Reading substitutions in a minibinder against a flavin reductase family protein

The target is a flavin reductase family protein from Clostridia, and the sequence here may be just one domain of it.

Target sequence: MNDFIKVSPDELPGNAIRMFNKGWALLTAGDREKWNTMTISWGQLGELWTLPVCTVFVRPARYTYSFMERSDSYTVCLFDEGAYRRELGVLGSESGRDIDKMSGCGLTPVALDGGLTAFREARIVLVIDKLYDHQFDPKQMPEDIMKTAKPFNYSGVADDDLHRLYIGKIREAYLRK

The binder is a 68-residue miniprotein with this starting sequence: SFLDRFEGEDAEVIFEVNGDRLKIKAVRFEKDGETMYRVYVEEDGAEFTYETDDIDEAEAIVAYYVSN

Backbone model:
């Protein structure tokens, strides 16, 4: 973390929409002995229950899902737009069941307090404590989201494989110097 | 492989991943004086192809699959 400055969550620079859809992120969960990561491009930063929060979304079919279910805390690492696309591509296209993501796959894992893991190449590191999680309910979803052909749809996806959202408190935030 | 079927196009590869879960090849090419983008995807054995003149749409398609 020598390359980072700890900041208040409400001092984070940039546009949260672009941070996720253009910069992408790594969602990392588990502990020092066994952790896993996956690339995400969906996420939310905001205010809920008078707390700074980050929301992420994971399909039950992804290996990282079991890590999220067992973890009280996790990290979200956000990247500069266009940076590390090959490495993020690998981490999004391969399962931790099949490859050793703890190697970093071209990125550099950094140990944090509490057995958490981040990546040195990140622009922003968020340390998150889980508050609430719930799987999307197809009965509450917009019809066009449920029926429209890919992308941005669930046509052909089993009801029990819709994304589970995880809302967490941003406990710590780090910004690359 | 699936991605090999798209070799030989006069196009610039702007993103490529060839994983077990997901294969993507996104290209930029010229058509009738316009810059165009095409995204080839194989996800869990299913194939999809997208074409657009909007780089932001092409990038959004890639981002969707990488995070799905």
């Amino acid at each position: 973390m020598n390359d980072f400055i700890k900041v208040s969550p409400d001092e984070l620079p940039g546009n949260a929409i672009r941070m996720f859809n253009k910069g992408w992120a790594l969602l990392t969960a588990g502990d020092r002995e066994k952790w896993n990561t996956m690339t995400i491009s969906w996420g939310q930063l905001g205010e809920l229950w008078t707390l700074p929060v980050c929301t992420v979304f994971v399909r039950p079919a992804r290996y990282t899902y079991s890590f999220m279910e067992r973890s009280d805390s996790y990290t979200v690492c956000l990247f500069d737009e266009g940076a590390y696309r090959r490495e993020l591509g690998v981490l999004g296209s391969e399962s931790g069941r099949d490859i050793d993501k703890m190697s970093g796959c071209g990125l550099t894992p950094v140990a944090l307090d509490g057995g958490l893991t981040a990546f040195r190449e990140a622009r922003i590191v968020l340390v998150i404590d889980k508050l609430y999680d719930h799987q999307f309910d197809p009965k509450q979803m917009p019809e066009d989201i449920m029926k429209t052909a890919k992308p941005f749809n669930y046509s052909g996806v089993a009801d029990d494989d819709l994304h589970r959202l995880y809302i967490g408190k941003i406990r710590e935030a780090y910004l690359r110097k | 492989s699936f991605l090999d079927r798209f070799e030989g196009e006069d196009a610039e590869v702007i993103f490529e991943v060839n994983g077990d879960r997901l294969k993507i090849k996104a290209v930029r090419f010229e058509k009738d004086g316009e810059t165009m983008y095409r995204v080839y995807v194989e996800e869990d054995g299913a194939e999809f192809t997208y074409e657009t003149d909007d780089i932001d749409e092409a990038e959004a398609i890639v981002a969707y699959y990488v995070s799905n």

The target's site combines aromatic side chains (Trp24, Trp42, Phe152), a short strand leading to Ser41, and charged residues such as Lys22, Arg59 and Glu94. All structures and binding outcomes here are computed, not measured. Each mutant is built on and compared with the template, meaning the best design so far.

If the template acquires N68E, which way does binding move? Prediction: probably nowhere. At the binder's C-terminus, Asn68 makes a backbone hydrogen bond to the target's Arg59. Glu68 instead forms salt bridges with Arg59 and Lys150. The charges match, but exposed ion pairs may barely repay the cost of shedding water. The template stays.

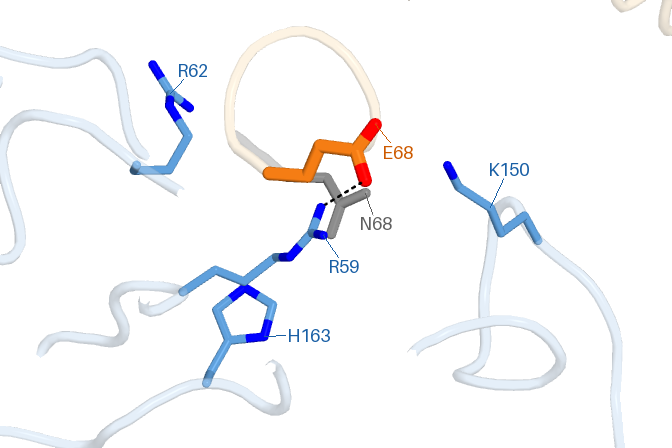
N68E near the target's Arg59 and Lys150, with the old side chain gray, the new one orange and target residues blue. Each close-up shows one of several predicted models, with close polar atoms joined by dashes; a bond that most other predictions lack is treated as absent in the text.

What is the likely effect of E43W? Prediction: no real change. Glu43, in the binder's third strand, pairs with the target's Lys150, whereas tryptophan only grazes Arg59. Other contacts are both gained and lost, perhaps cancelling out. Glu43 is kept.

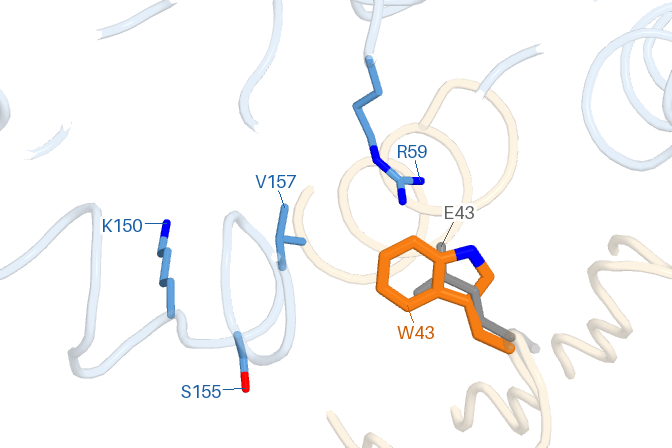
E43W near the target's Arg59 and Lys150.

Does a mutant with D20N, D56E and N68G hold the target as well as before? Prediction: yes, and better. The binder's loop residue Asp20 sits near the target's acidic Glu94 and Asp98; neutral Asn20 removes that like-charge pairing and hydrogen bonds to Asp98. Glu56, in the second helix, preserves the salt bridge to the target's Lys22. Gly68 trades a backbone hydrogen bond to the target's Arg59 for bonds to Thr39 and Arg62. Credit cannot be divided, and all three enter the template.

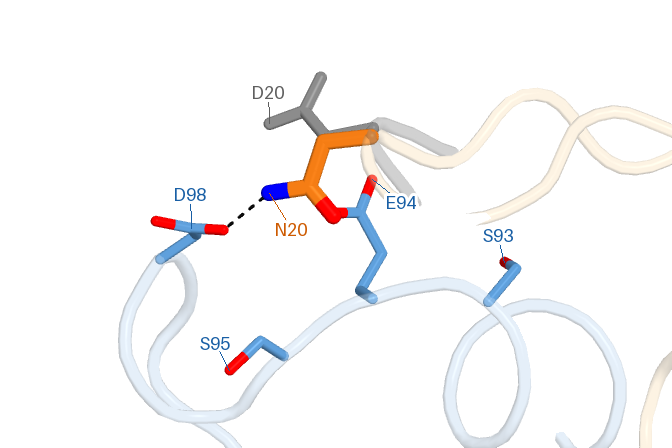
D20N near the target's Glu94 and Asp98.

Is combining N20D, R21K and Y64F harmful or helpful to the complex? Prediction: very harmful, with no reliable binding arrangement. Asp20 restores a negative charge beside the acidic patch, and Lys21 shortens the next loop residue. In the binder's second helix, Tyr64 hydrogen bonds to the backbone of the target's Pro151 and Asn153, and phenylalanine lacks its hydroxyl. Any of these could contribute, and none is kept.

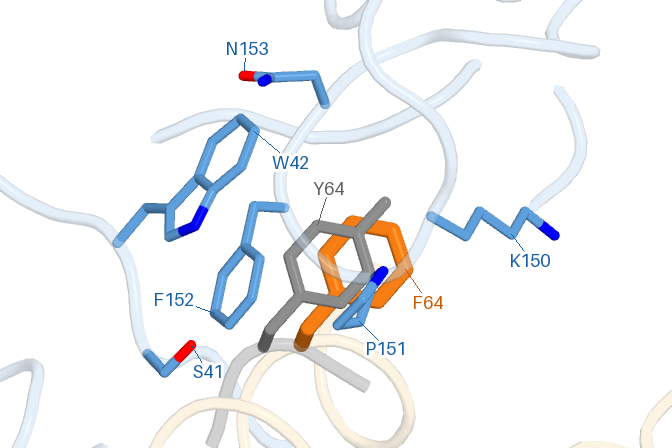
Y64F near the target's Pro151, Phe152 and Asn153.

If the template takes R21K alone, where does binding go? Prediction: downward. The binder's Arg21 rests against the target's Arg62 despite their like charges. Lysine keeps the hydrogen bonds to the target's Gly92 and Ser93, but packs on Ser93 instead, still near Arg62's charge. Arginine's flat guanidinium group can stack on another, which may explain the preference. Arg21 stays.

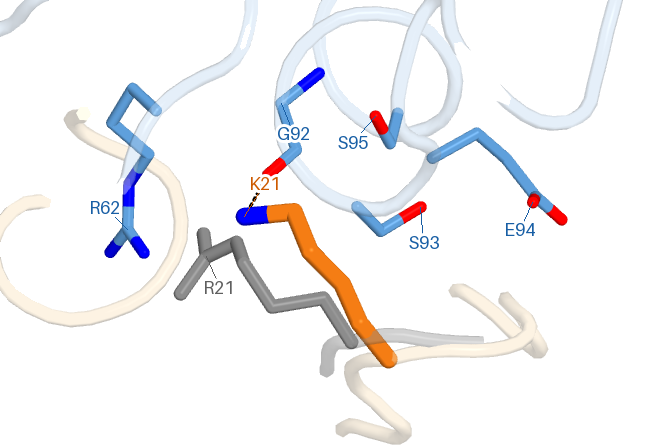
R21K near the target's Arg62, Gly92 and Ser93.

What is S67G likely to do? Prediction: improve binding. Ser67, in the binder's tail, packs against the target's Ile40 and Ser41. Gly67 engages Ser41 through its backbone, and neighboring Gly68 switches from Thr39 to Ser41. Losing the side chain plausibly lets the main chain fit more closely. S67G joins the template.

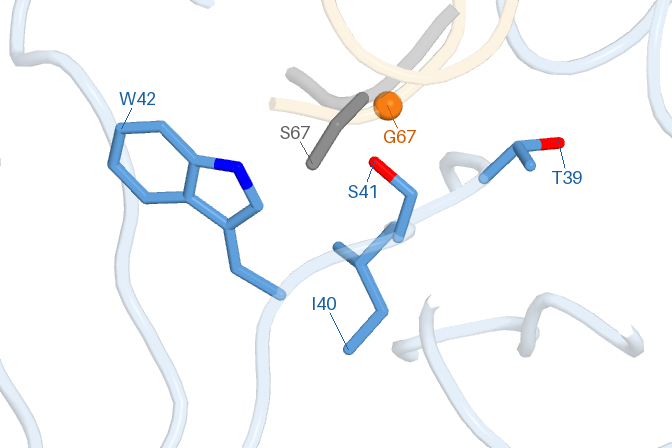
S67G near the target's Ile40 and Ser41.

Does the I24L mutant grip the target as well? Prediction: yes, and better still. Neither residue, in the binder's second strand, makes lasting contact with the target. Elsewhere, the binder's Phe48 gains packing on the target's Ser155, and Tyr64 leaves Pro151 and hydrogen bonds to the backbone of Tyr154. An adjustment within the binder is possible, but the contacts do not establish the cause. Leu24 is carried forward.

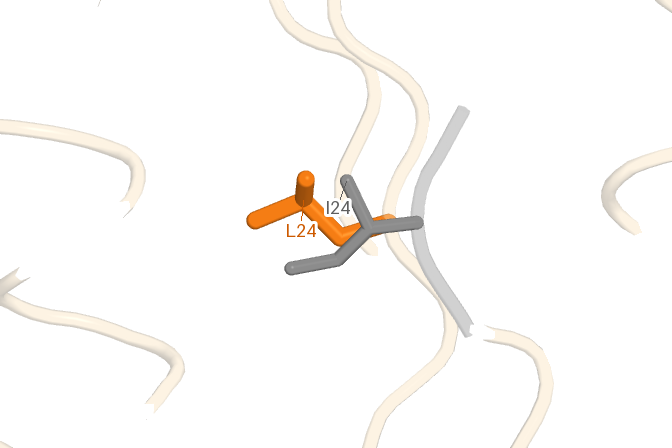
I24L, with no target residue close enough to draw.

Does F48S help or harm the complex? Prediction: it harms it. Phe48, in the binder's fourth strand, lies against the target's Ser155, and the much smaller serine loses that contact. The ring probably supplies useful reach, and may also support the fold. Phe48 remains.

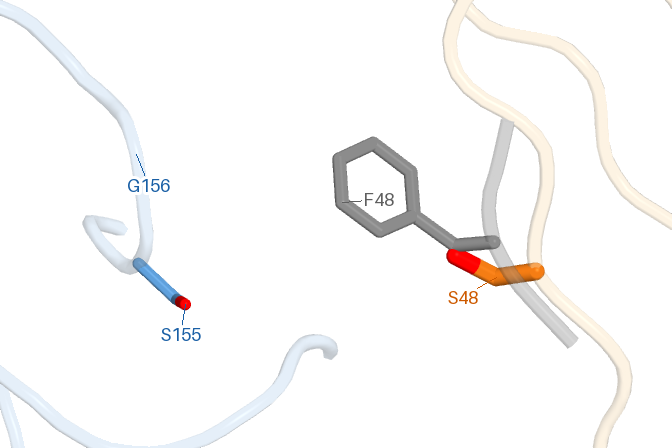
F48S near the target's Ser155 and Gly156.

Suppose the template acquires N20Q, D44Y and Y50Q: which way does binding move? Prediction: sharply downward, with no dependable pose. In the template, Asn20 lies against the target's Glu94, and the loop residue Asp44 only brushes Arg59. The binder's Tyr50, in the fourth strand, packs on the target's Phe152 and hydrogen bonds to Ser155. Losing that ring is a plausible cost, but it is not tested alone. The template is unchanged.

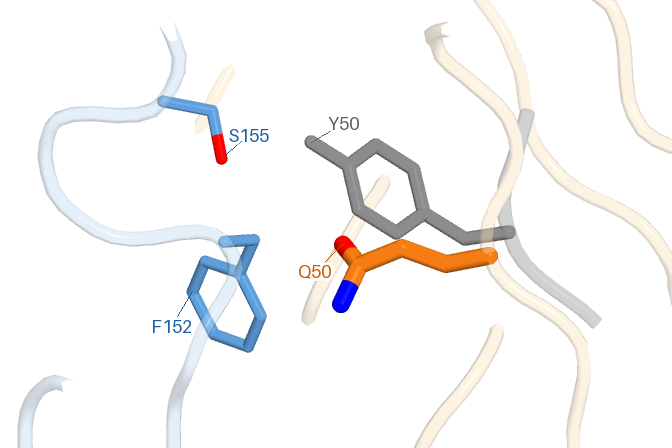
Y50Q, overlaid on the template's pose, near the target's Phe152 and Ser155.

What is the likely effect of A63F, Y64F and G67W together? Prediction: a large loss, again without a convincing pose. The binder's helical Ala63 sits against the target's Trp24, and Gly67 against Ser41, so large rings could crowd both places. Phe64 also removes a hydroxyl from a residue lying on the target's Trp42, Phe152 and Asn153. The effects cannot be separated, and all three are dropped.

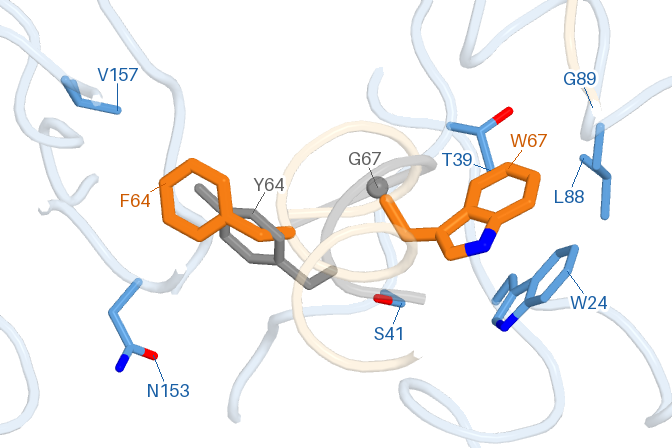
Y64F and G67W, with target residues including Trp24, Ser41 and Asn153.

Does the G19H mutant hold on as well as the template? Prediction: no, far less well. The binder's Gly19 hardly meets the target, while histidine packs on its Val90, Ser93 and Glu94 and hydrogen bonds to Glu94. However, the binder's Glu43 loses its current salt bridge to the target's Arg59, and Phe48 leaves Ser155. The loop may need a backbone shape that glycine adopts easily, so added contacts can mislead. Gly19 stays.

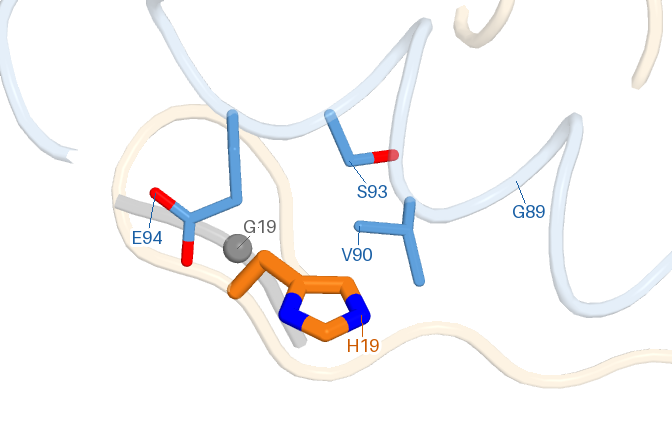
G19H near the target's Val90, Ser93 and Glu94.

Is A60V helpful or harmful? Prediction: harmful. Ala60, in the binder's second helix, just skims the target's Phe152. Valine packs against it, but the same contacts of the binder's Glu43 and Phe48 disappear. A branched side chain may nudge the interface out of place, and valine suits helices less well. Ala60 is retained.

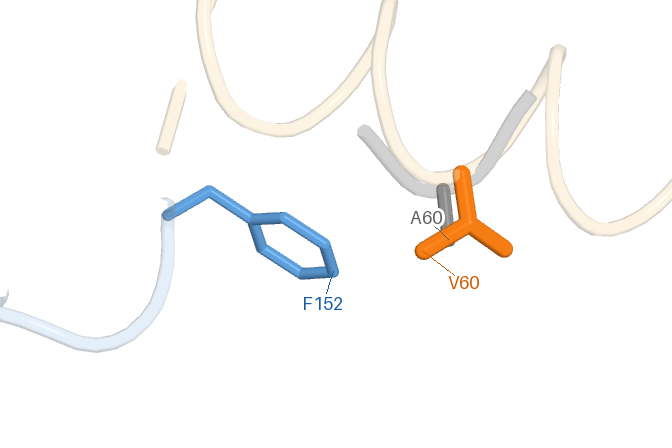
A60V beside the target's Phe152.

With Y65F in the template, where would binding go? Prediction: it stays about level. Either ring, in the binder's second helix, only grazes the target's Phe152 and Ser155, so the hydroxyl seems dispensable. The binder's Phe15 loses contact with the target's Arg85 at no evident cost. The template keeps Tyr65.

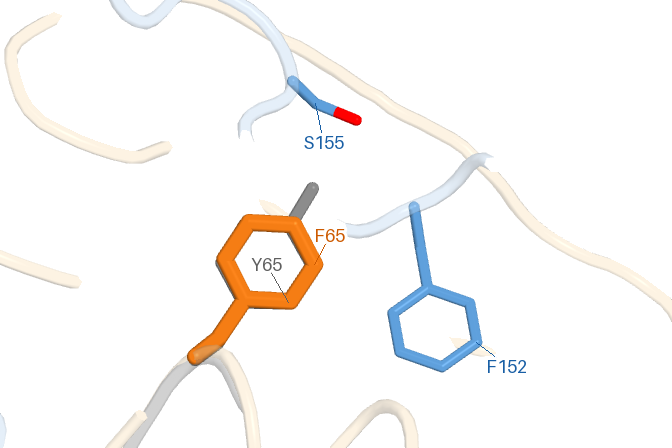
Y65F near the target's Phe152 and Ser155.

What is the likely effect of G67T? Prediction: a large loss in binding. Threonine in the binder's tail packs on the target's Trp24, Thr39, Ile40 and Ser41 and still hydrogen bonds to Ser41. Yet glycine's backbone pairing with Ser41 is gone, and the binder shifts. Together with the serine result, this suggests little room for a side chain. Gly67 stays.

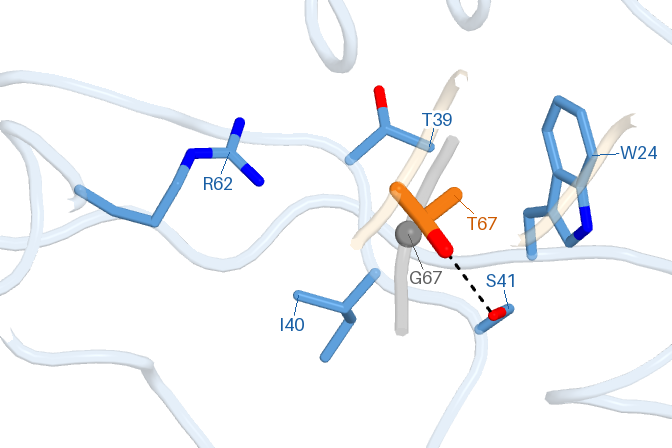
G67T near the target's Trp24, Thr39, Ile40 and Ser41.

Does a mutant with F48P, Y64F and G68N keep its hold? Prediction: no, it binds much less well and in a different pose. Pro48 loses the target's Ser155 and may disrupt the binder's strand. Phe64 leaves the target's Phe152 region for the surface around Trp24 and Ser41, while Asn68 contacts Ser41, Trp42 and His163. Y64F is never tested alone, so its share is uncertain. None is adopted.

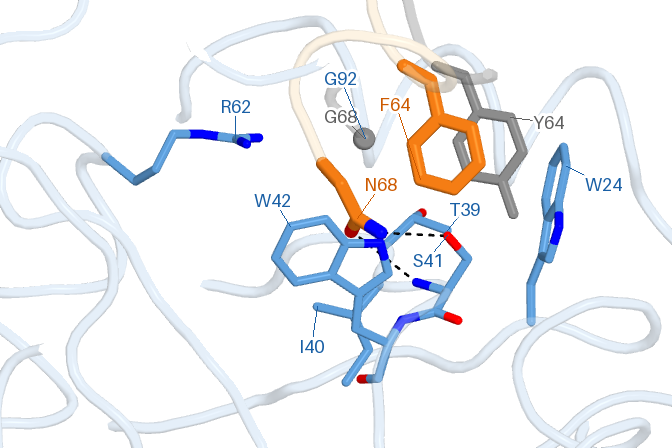
Y64F and G68N, with the old binder overlaid on the new pose, near the target's Trp24, Ser41 and Trp42.

Are F15H, V66L and G67S together harmful or helpful? Prediction: strongly harmful. Phe15, in the binder's first strand, covers the target's Trp24 and Arg85, contacts that the more polar histidine gives up. At the helix end, Leu66 keeps the target's Trp24 but loses Thr39. Ser67 forfeits the backbone bonds to the target's Ser41. This fits the earlier preference for glycine, though all three may matter. The template stands.

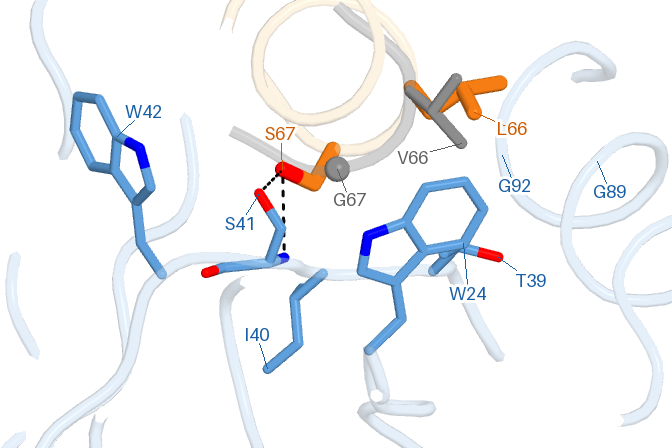
G67S and V66L near the target's Trp24, Thr39 and Ser41.

The best design carries D20N, I24L, D56E, S67G and N68G. It is predicted to bind far better than the start, with a confidently modelled interface.

Final sequence: SFLDRFEGEDAEVIFEVNGNRLKLKAVRFEKDGETMYRVYVEEDGAEFTYETDDIEEAEAIVAYYVGG

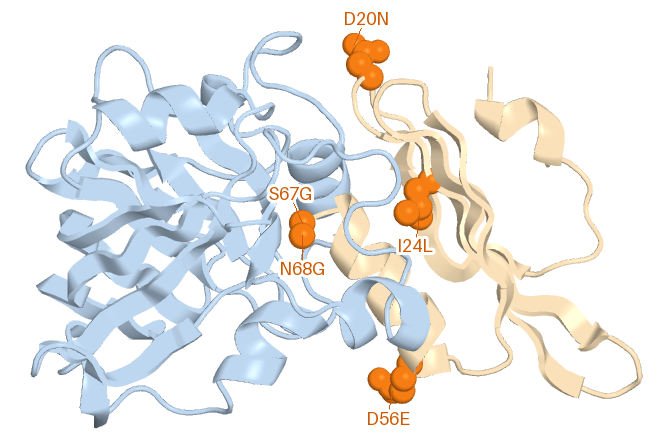
The final complex, with the target pale blue, the binder pale orange and side chains that differ from the start as orange spheres.

For this target, the predictions favor a binder that covers both aromatic patches. Phe15, Val62, Ala63 and Val66 meet the target's Trp24, while Tyr50, Ile61 and Tyr64 meet its Phe152, with Phe48 reaching Ser155. These roles rest mostly on modelled contacts and combined substitutions, although the preference for Phe48 over serine is tested directly.

Single substitutions also favor glycine at binder positions 19 and 67, arginine at 21, leucine at 24 and alanine at 60. Neutral Asn20 beside the target's Glu94, acidic residues at 56 and 59 facing its Lys22, and Gly68 fit the model, but are not isolated as gains. The predictions chiefly discourage added bulk at binder positions 19, 60 and 67, where larger side chains make more contact yet weaken computed binding.